Engineer: The target is a CoA-binding domain-containing protein from Bacteroidota.

Target sequence: MKKTLVLGATDNPSRFAYKAIHRLQQHGHDVVPVGIRKGEVGGQPIITDKEQKIEGVDTVTLYVGPQNQPTWYDYILSVKPKRIIFNPGTENRELEQMAEDAGIETMHHCTLVMLASSTY

Starting binder: DYFDDFIKGFAKEFGVSEKLIDNNYDKLRRFFESLLKDLKKNGSSEKRMLRILKESIQMYVIYLLS

Computed backbone of the complex, before any changes:
């Protein structure tokens, strides 16, 4: 079990973040949805308050494009995850470097494929 | 070069334009190499690694076309 913060969470079922939340739960992972719009996904409220502390997060998986990531840097680092997954389209060398400097593992991967292949 | 052989075969197999590959070459290569490194650390078989690489690059191409 790897408690997973999904950054870029949405209640729109056509989005990869929505699908990832449900798939993570189907594989037995606790999920913390975080985004810019209030709502509910997978029975969990979408957290929009950057001051809300979230503990015990193993993985941050990114569904936010690099142009929108800078407002999240301090929040992501404050979560102190063991790893950050850069899903397709979220690549960001600046955040990757910041995470590595803080001792956080970074990877370029696809969360949905990792779950389907049992490599999560 | 292994990525170059992979991506040429991938583009042919799935009918992906060479222009899309060329315009996104560095992104695709970086993603592919990072994923391959992780799969090798986990001791995945060659057949399993190839399947995961294909599926993941397909997801990337879908993102690029959206």
């Amino acid at each position: 079990m790897k408690k997973t913060l999904v950054l870029g969470a949405t209640d729109n079922p056509s989005r990869f973040a929505y699908k990832a939340i449900h798939r993570l739960q189907q594989h037995g992972h606790d999920v913390v949805p975080v985004g810019i719009r209030k709502g509910e996904v997978g029975g969990q409220p979408i957290i929009t308050d950057k001051e809300q502390k979230i503990e015990g997060v193993d993985t941050v998986t990114l569904y936010v494009g690099p142009q929108n990531q800078p407002t999240w840097y301090d929040y992501i680092l404050s979560v102190k995850p063991k790893r950050i997954i850069f899903n397709p389209g979220t690549e960001n060398r600046e955040l990757e470097q910041m995470a590595e400097d803080a001792g956080i593992e970074t990877m370029h991967h696809c969360t949905l494929v990792m779950l389907a292949s049992s490599t999560y | 070069d292994y990525f170059d052989d992979f991506i040429k075969g991938f583009a042919k197999e799935f009918g992906v334009s060479e222009k899309l590959i060329d315009n996104n070459y560095d992104k695709l290569r970086r993603f592919f190499e990072s994923l391959l490194k992780d799969l090798k650390k986990n001791g995945s078989s060659e057949k399993r690694m190839l399947r995961i690489l294909k599926e993941s690059i397909q997801m990337y191409v879908i993102y690029l076309l959206s």

Analyst: All structures and binding outcomes here are computed predictions, with no experiment behind them.

Engineer: What happens with phenylalanine in place of Tyr60, on the binder's third helix?

Analyst: The variant ranks far worse than the starting design, our reference. Tyr60 lies against the target's Pro88 and Glu91 and hydrogen bonds to Glu91. Phenylalanine keeps the ring but yields no reliable bound structure, which suggests that the hydroxyl matters.

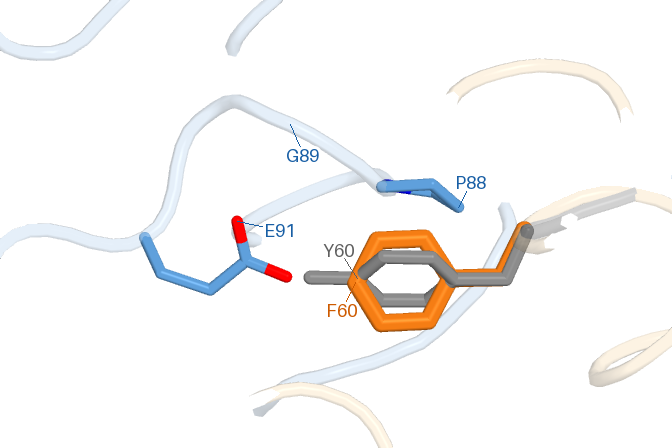
Phenylalanine in place of Tyr60 on the reference pose, with the old side chain gray, the new one orange, and target Pro88, Gly89 and Glu91 blue. The close-ups each come from a single predicted structure, whose polar contacts are dashed; the text follows the consensus of the predictions, so the two can differ.

Engineer: And leucine in place of Phe31, on the second helix?

Analyst: Computed binding goes down sharply. Phe31 rests against target Pro88, His108 and His109, and with leucine the binder cannot be placed confidently. A smaller, branched side chain probably covers that surface less well than a flat ring.

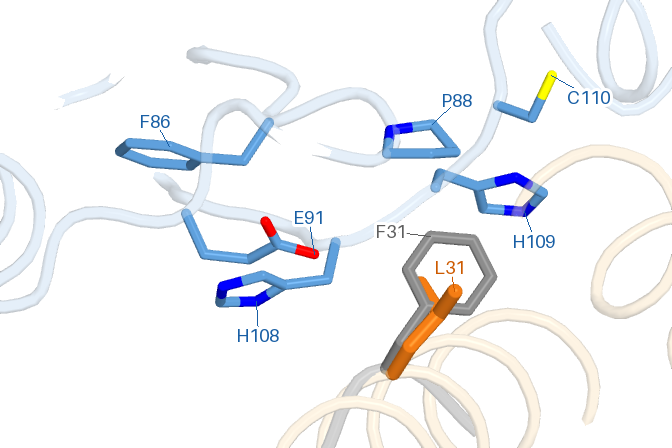
Leucine in place of Phe31 on the reference pose, beside target Pro88, His108 and His109.

Engineer: What about alanine in place of Met59, on the third helix?

Analyst: It is predicted to bind far more weakly. Methionine reaches the target's Phe16 and Cys110. Alanine leaves the docking uncertain, presumably because a lone methyl cannot fill that nonpolar space.

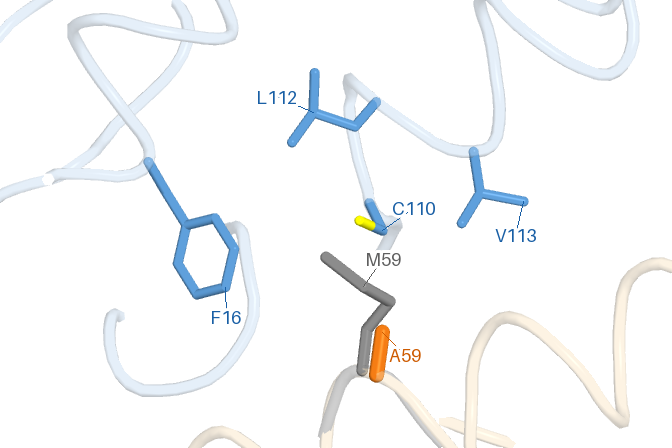
Alanine in place of Met59 on the reference pose, near target Phe16 and Cys110.

Engineer: How does glutamate in place of Arg30 fare, on the second helix?

Analyst: That edit is computed to be strongly unfavorable. Arg30 forms a salt bridge with target Glu96, despite sitting near the positive target Arg93. No dependable complex emerges with glutamate, which likely turns the attraction to Glu96 into repulsion.

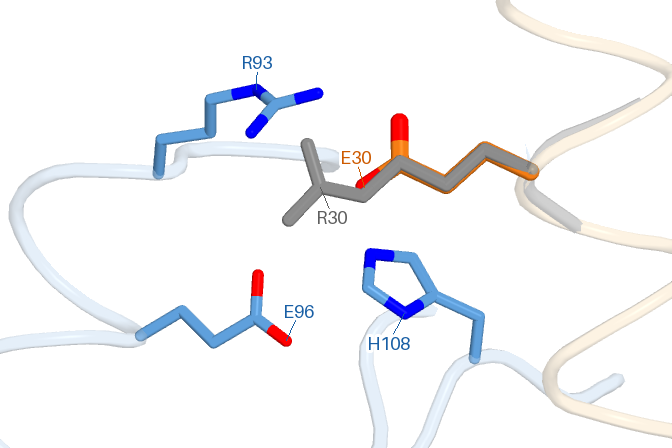
Glutamate in place of Arg30 on the reference pose, with target Arg93, Glu96 and His108.

Engineer: On the third helix, what does glutamine in place of Tyr63 do?

Analyst: It ranks worse. The binder's tyrosine covers Pro88 and Gly89 in a target loop, while glutamine leaves the binding arrangement in doubt. A broad ring may suit that proline and glycine surface better than a flexible amide.

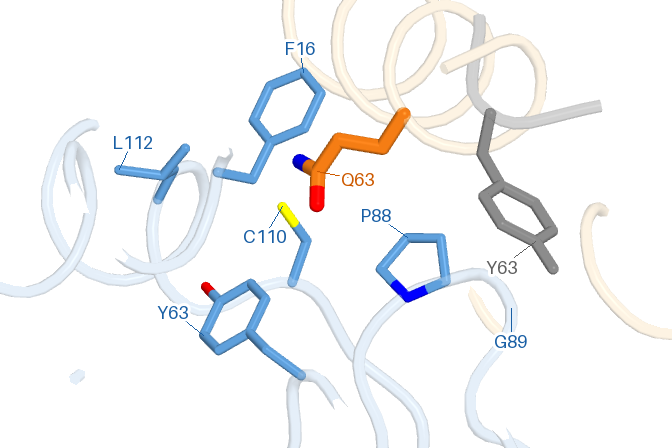
Glutamine in place of binder Tyr63, near the target's Phe16, Pro88, Gly89 and its own Tyr63.

Engineer: And leucine in place of Glu55, on the same helix?

Analyst: This variant is predicted to bind more tightly and becomes the reference. Both side chains touch target Val113, so the partner is unchanged. Leucine plausibly suits that nonpolar neighbor better, avoiding the cost of partly burying a charge.

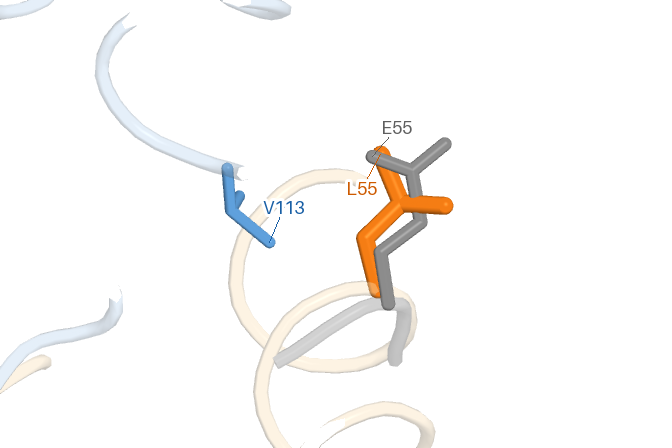
Leucine in place of Glu55, beside target Val113.

Engineer: What comes of serine in place of Tyr60?

Analyst: Computed binding drops steeply. Serine has a hydroxyl, but is probably too short to reproduce tyrosine's bond to target Glu91 or its contact with Pro88. The binder's position becomes uncertain.

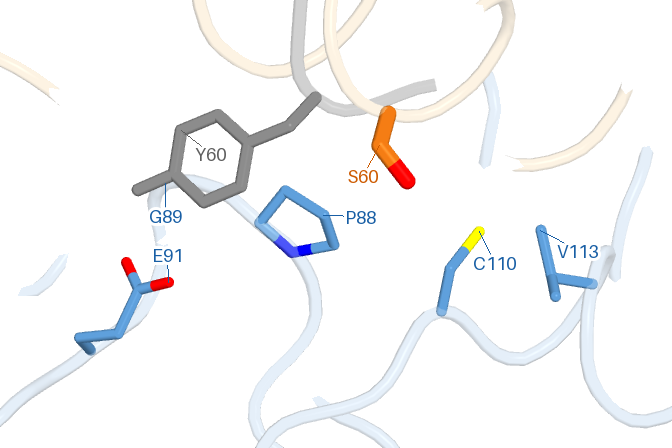
Serine in place of Tyr60, with target Pro88, Gly89 and Glu91.

Engineer: How about valine in place of Leu35, on the second helix?

Analyst: It ranks far better and is carried forward. Valine touches target His109 as leucine does, and binder Met59 gains a contact with target Val113. The shorter side chain may let the binder settle closer, though the contacts hardly explain so large a gain.

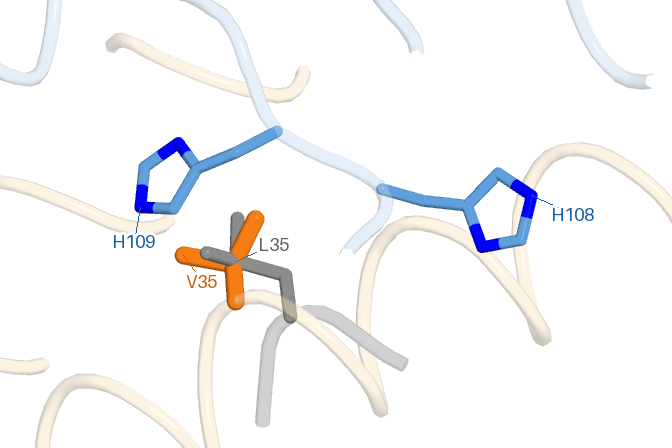
Valine in place of Leu35, next to target His108 and His109.

Engineer: Suppose the third helix takes asparagine in place of Arg48, tryptophan in place of Leu55 and arginine in place of Tyr60?

Analyst: Together they are computed to be highly unfavorable. In the reference, Arg48 hydrogen bonds to the backbone of target Ser117, Leu55 meets target Val113, and Tyr60 engages target Pro88 and Glu91. The variant has no trustworthy pose, and no single edit can be blamed.

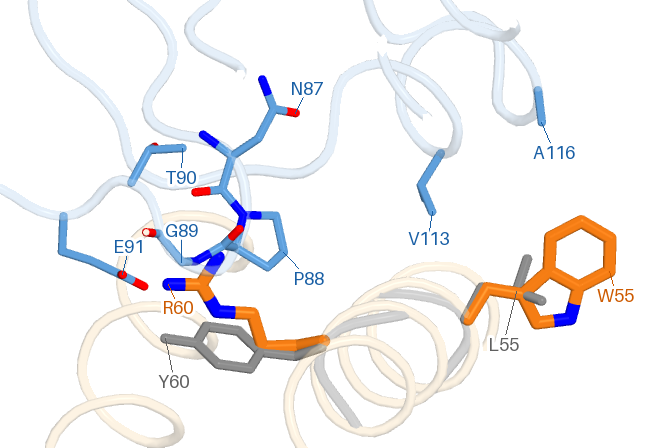
Tryptophan in place of Leu55 and arginine in place of Tyr60 on the reference pose, near target Pro88, Glu91 and Val113.

Engineer: What does tyrosine in place of Met59 give?

Analyst: It is predicted to bind worse. Tyrosine retains methionine's contacts with target Phe16, Cys110 and Val113 and adds Leu112. The extra contact is not enough, perhaps because a rigid ring fits less comfortably than a flexible chain.

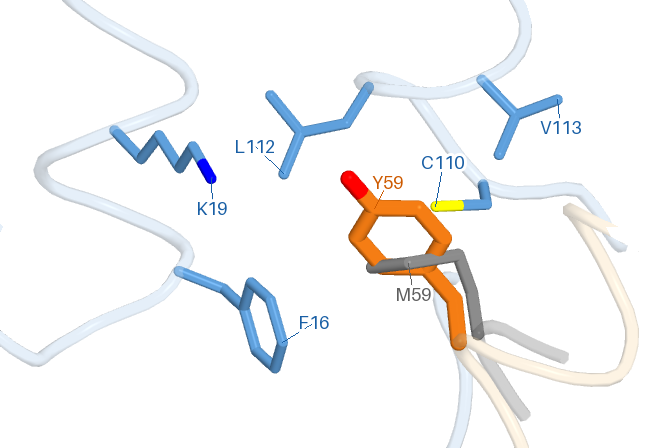
Tyrosine in place of Met59, among target Phe16, Cys110, Leu112 and Val113.

Engineer: And next door, leucine in place of Gln58?

Analyst: Computed binding is about the same, so the reference stays. Neither residue keeps a consistent contact with the target. Binder Ile62 loses touch with target Phe16, at no evident cost.

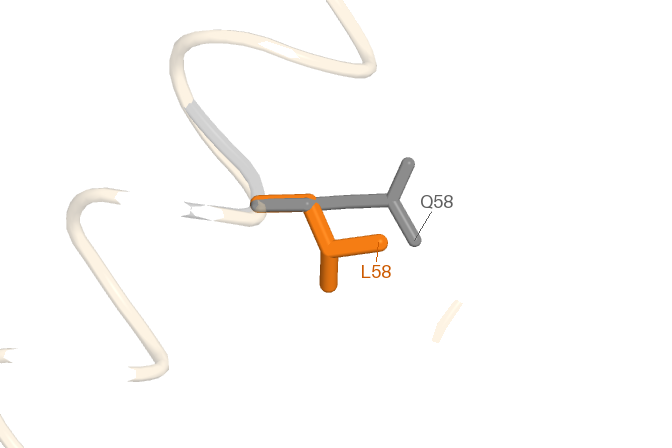
Leucine in place of Gln58, with no target residue near enough to show.

Engineer: What about asparagine in place of Tyr60?

Analyst: The variant ranks far worse. An amide can donate a hydrogen bond, but this one probably falls short of target Glu91, and it offers target Pro88 no ring. No convincing complex is predicted.

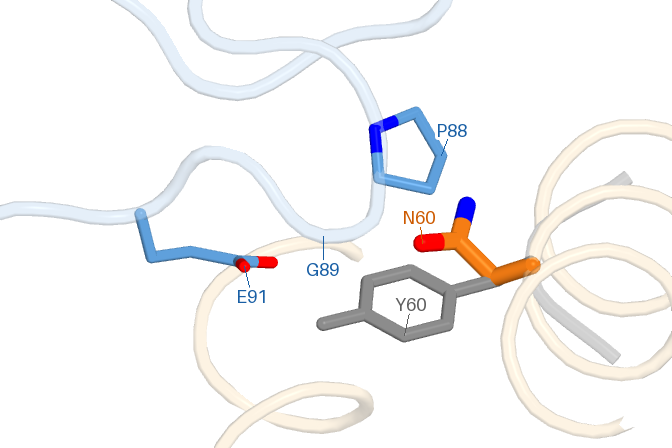
Asparagine in place of Tyr60 on the reference pose, near target Pro88, Gly89 and Glu91.

Engineer: How does isoleucine in place of Met59 compare?

Analyst: It is predicted to bind much more weakly. Contacts with target Phe16 and Cys110 remain, but the one with Val113 goes. Isoleucine is also hydrophobic but branches near the backbone, so reach and shape appear to matter here.

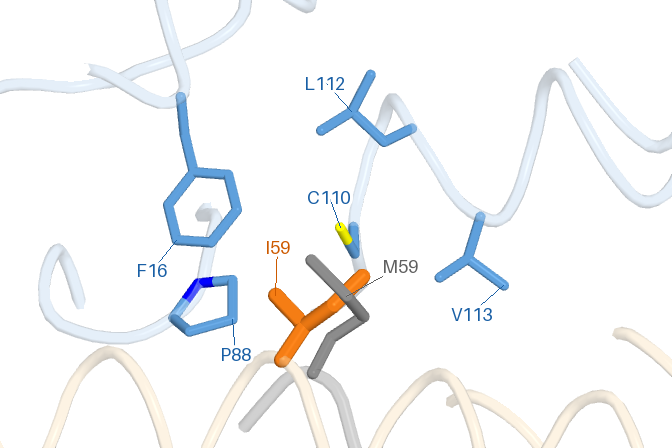
Isoleucine in place of Met59, with target Phe16, Cys110 and Val113.

Engineer: And glutamine in place of Tyr60?

Analyst: Computed binding goes far down. Although glutamine is longer than asparagine, the docking is again unreliable. Extra reach seems no substitute for a ring that lies on target Pro88 while presenting a hydroxyl to Glu91.

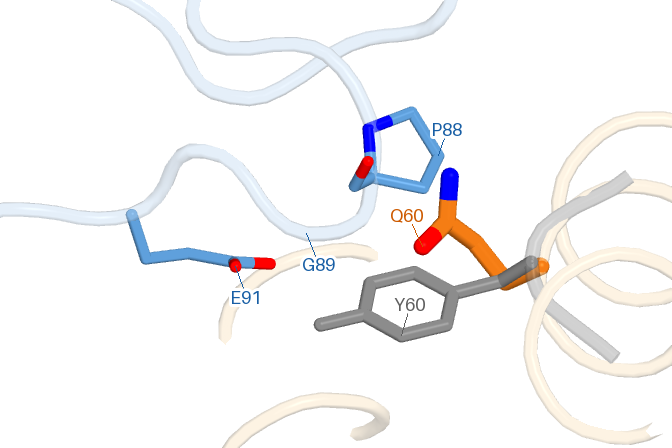
Glutamine in place of Tyr60 on the reference pose, beside target Pro88, Gly89 and Glu91.

Engineer: What happens with methionine in place of Phe31 and lysine in place of Asn42 on the second helix, plus alanine in place of Ser56 on the third?

Analyst: The combination ranks far worse. In the reference, Asn42 only grazes target Thr119, and Ser56 brushes target His109 and Val113. The variant cannot be positioned with confidence. Losing the Phe31 ring is a plausible cause, given the leucine result, but the edits are not separated.

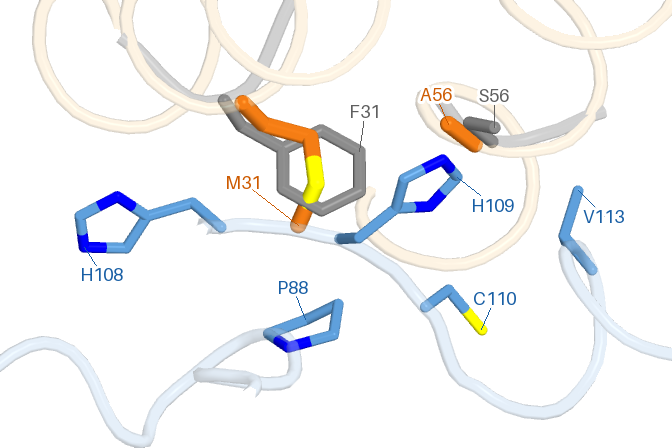
Methionine in place of Phe31 and alanine in place of Ser56 on the reference pose, with target Pro88, His108, His109 and Val113.

Engineer: What does proline in place of Tyr60 do?

Analyst: It is computed to be very unfavorable. Proline lacks the ring and hydroxyl that tyrosine offers target Pro88 and Glu91, and it may also distort the helix. The bound arrangement is unresolved.

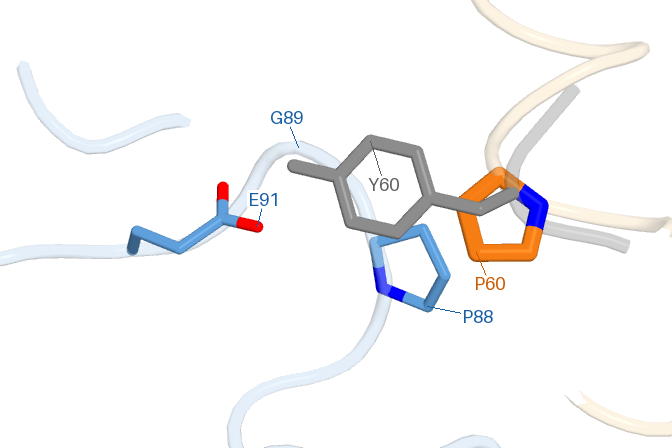
Proline in place of Tyr60 on the reference pose, near target Pro88, Gly89 and Glu91.

Engineer: How about lysine in place of Asn42, with isoleucine in place of Ser44 in the following loop and glutamine in place of Ser66 at the chain's end?

Analyst: This variant is predicted to bind better, and all three edits enter the reference. Where asparagine only skims target Thr119, lysine hydrogen bonds to its backbone, though close to the positive target Arg83. Neither serine has a steady partner, whereas Ile44 leans on Thr119 and Gln66 lightly brushes target Phe16.

Binder Leu39 also gains contact with Thr119, while binder Asp38 comes near the like-charged target Glu105. A closer fit around Thr119 may outweigh the repulsions, but the credit belongs to the set.

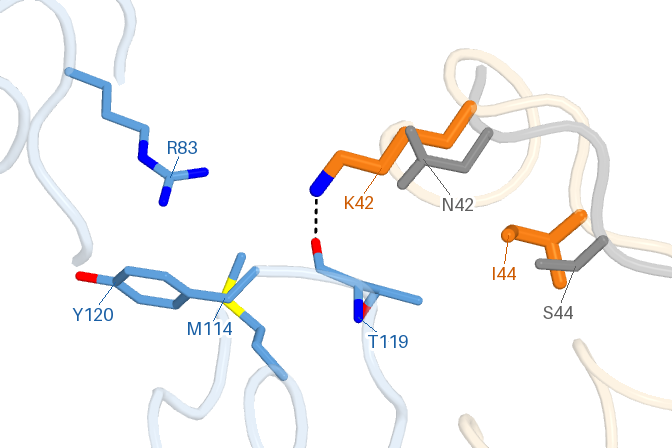
Lysine in place of Asn42 and isoleucine in place of Ser44, with target Arg83, Met114, Thr119 and Tyr120.

Engineer: And tyrosine in place of Phe31?

Analyst: It ranks about level, so phenylalanine stays. Tyrosine meets the same target Pro88, His108 and His109, although binder Ile62 loses its contact with target Phe16. With the ring preserved, an added hydroxyl seems tolerated.

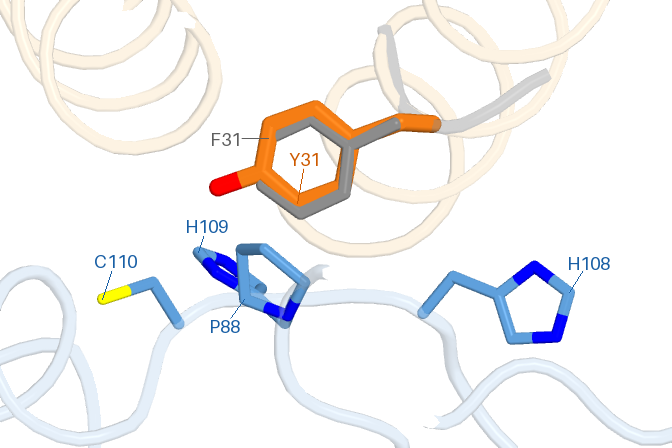
Tyrosine in place of Phe31, beside target Pro88, His108 and His109.

Engineer: What comes of tyrosine in place of Asp38 on the second helix, with alanine in place of Ser56 and glutamine in place of Leu65 on the third?

Analyst: Computed binding is essentially unchanged, and the reference stands. Asp38 touches target Met107 and His109 and lies near Glu105. Tyrosine removes that like-charge pairing, keeps the other two contacts and reaches target Met114 and Thr119. It also hydrogen bonds to target Arg83 and the backbones of Thr119 and Tyr120.

On the binder, position 56 remains marginal and position 65 has no steady partner. Lys42 gains packing against target Thr119 as Leu39 loses it, and Arg30 and Lys42 shed their like-charge neighbors. These contacts do not explain the lack of a gain.

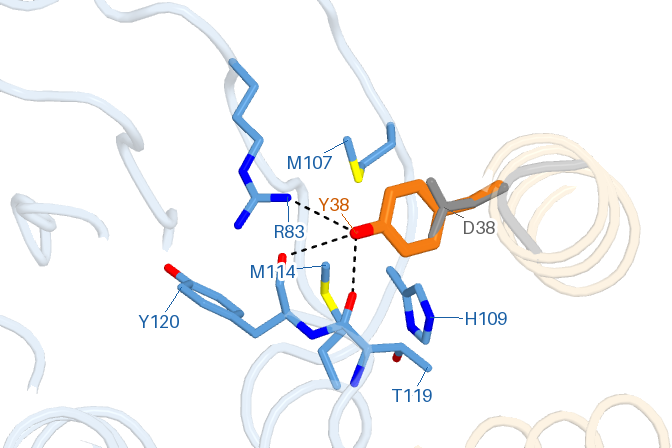
Tyrosine in place of Asp38, among target Arg83, Met107, His109, Met114, Thr119 and Tyr120.

Engineer: Which design ranks best overall?

Analyst: The one with valine in place of Leu35, lysine in place of Asn42, isoleucine in place of Ser44, leucine in place of Glu55 and glutamine in place of Ser66. It ranks far better than the start, with a confidently predicted interface.

Its sequence: DYFDDFIKGFAKEFGVSEKLIDNNYDKLRRFFESVLKDLKKKGISEKRMLRILKLSIQMYVIYLLQ

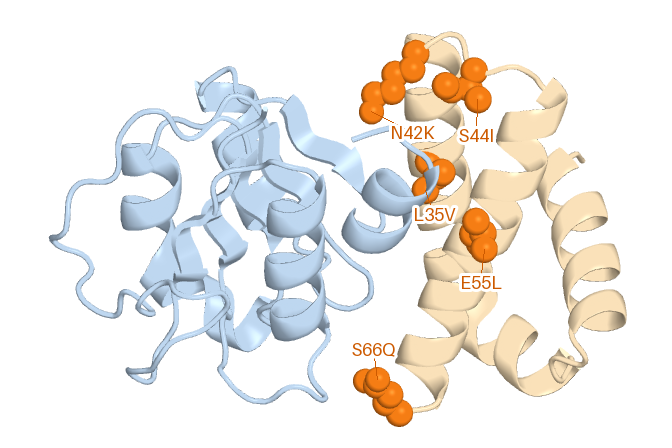
The whole final complex, with the target pale blue, the binder pale orange and side chains that differ from the start as orange spheres.

Engineer: So what does this target want from a binder?

Analyst: The predictions favor aromatic rings around target Pro88: phenylalanine or tyrosine at binder position 31, tyrosine at 63, and tyrosine at 60, where the hydroxyl reaches target Glu91. They favor arginine at 30 opposite target Glu96, and flexible methionine at 59 against target Phe16, Cys110 and Val113.

Around those anchors, computed binding goes up with compact valine at 35 beside target His109, nonpolar leucine at 55 beside target Val113, and the binder's Lys42, Ile44 and Gln66 as a set, the first two meeting target Thr119.

The predictions argue against replacing Tyr60, removing the rings at 31 or 63, reversing the charge at 30, or putting a tiny, branched or bulky aromatic side chain at 59. They appear to reward a well-fitting side chain more than additional contacts.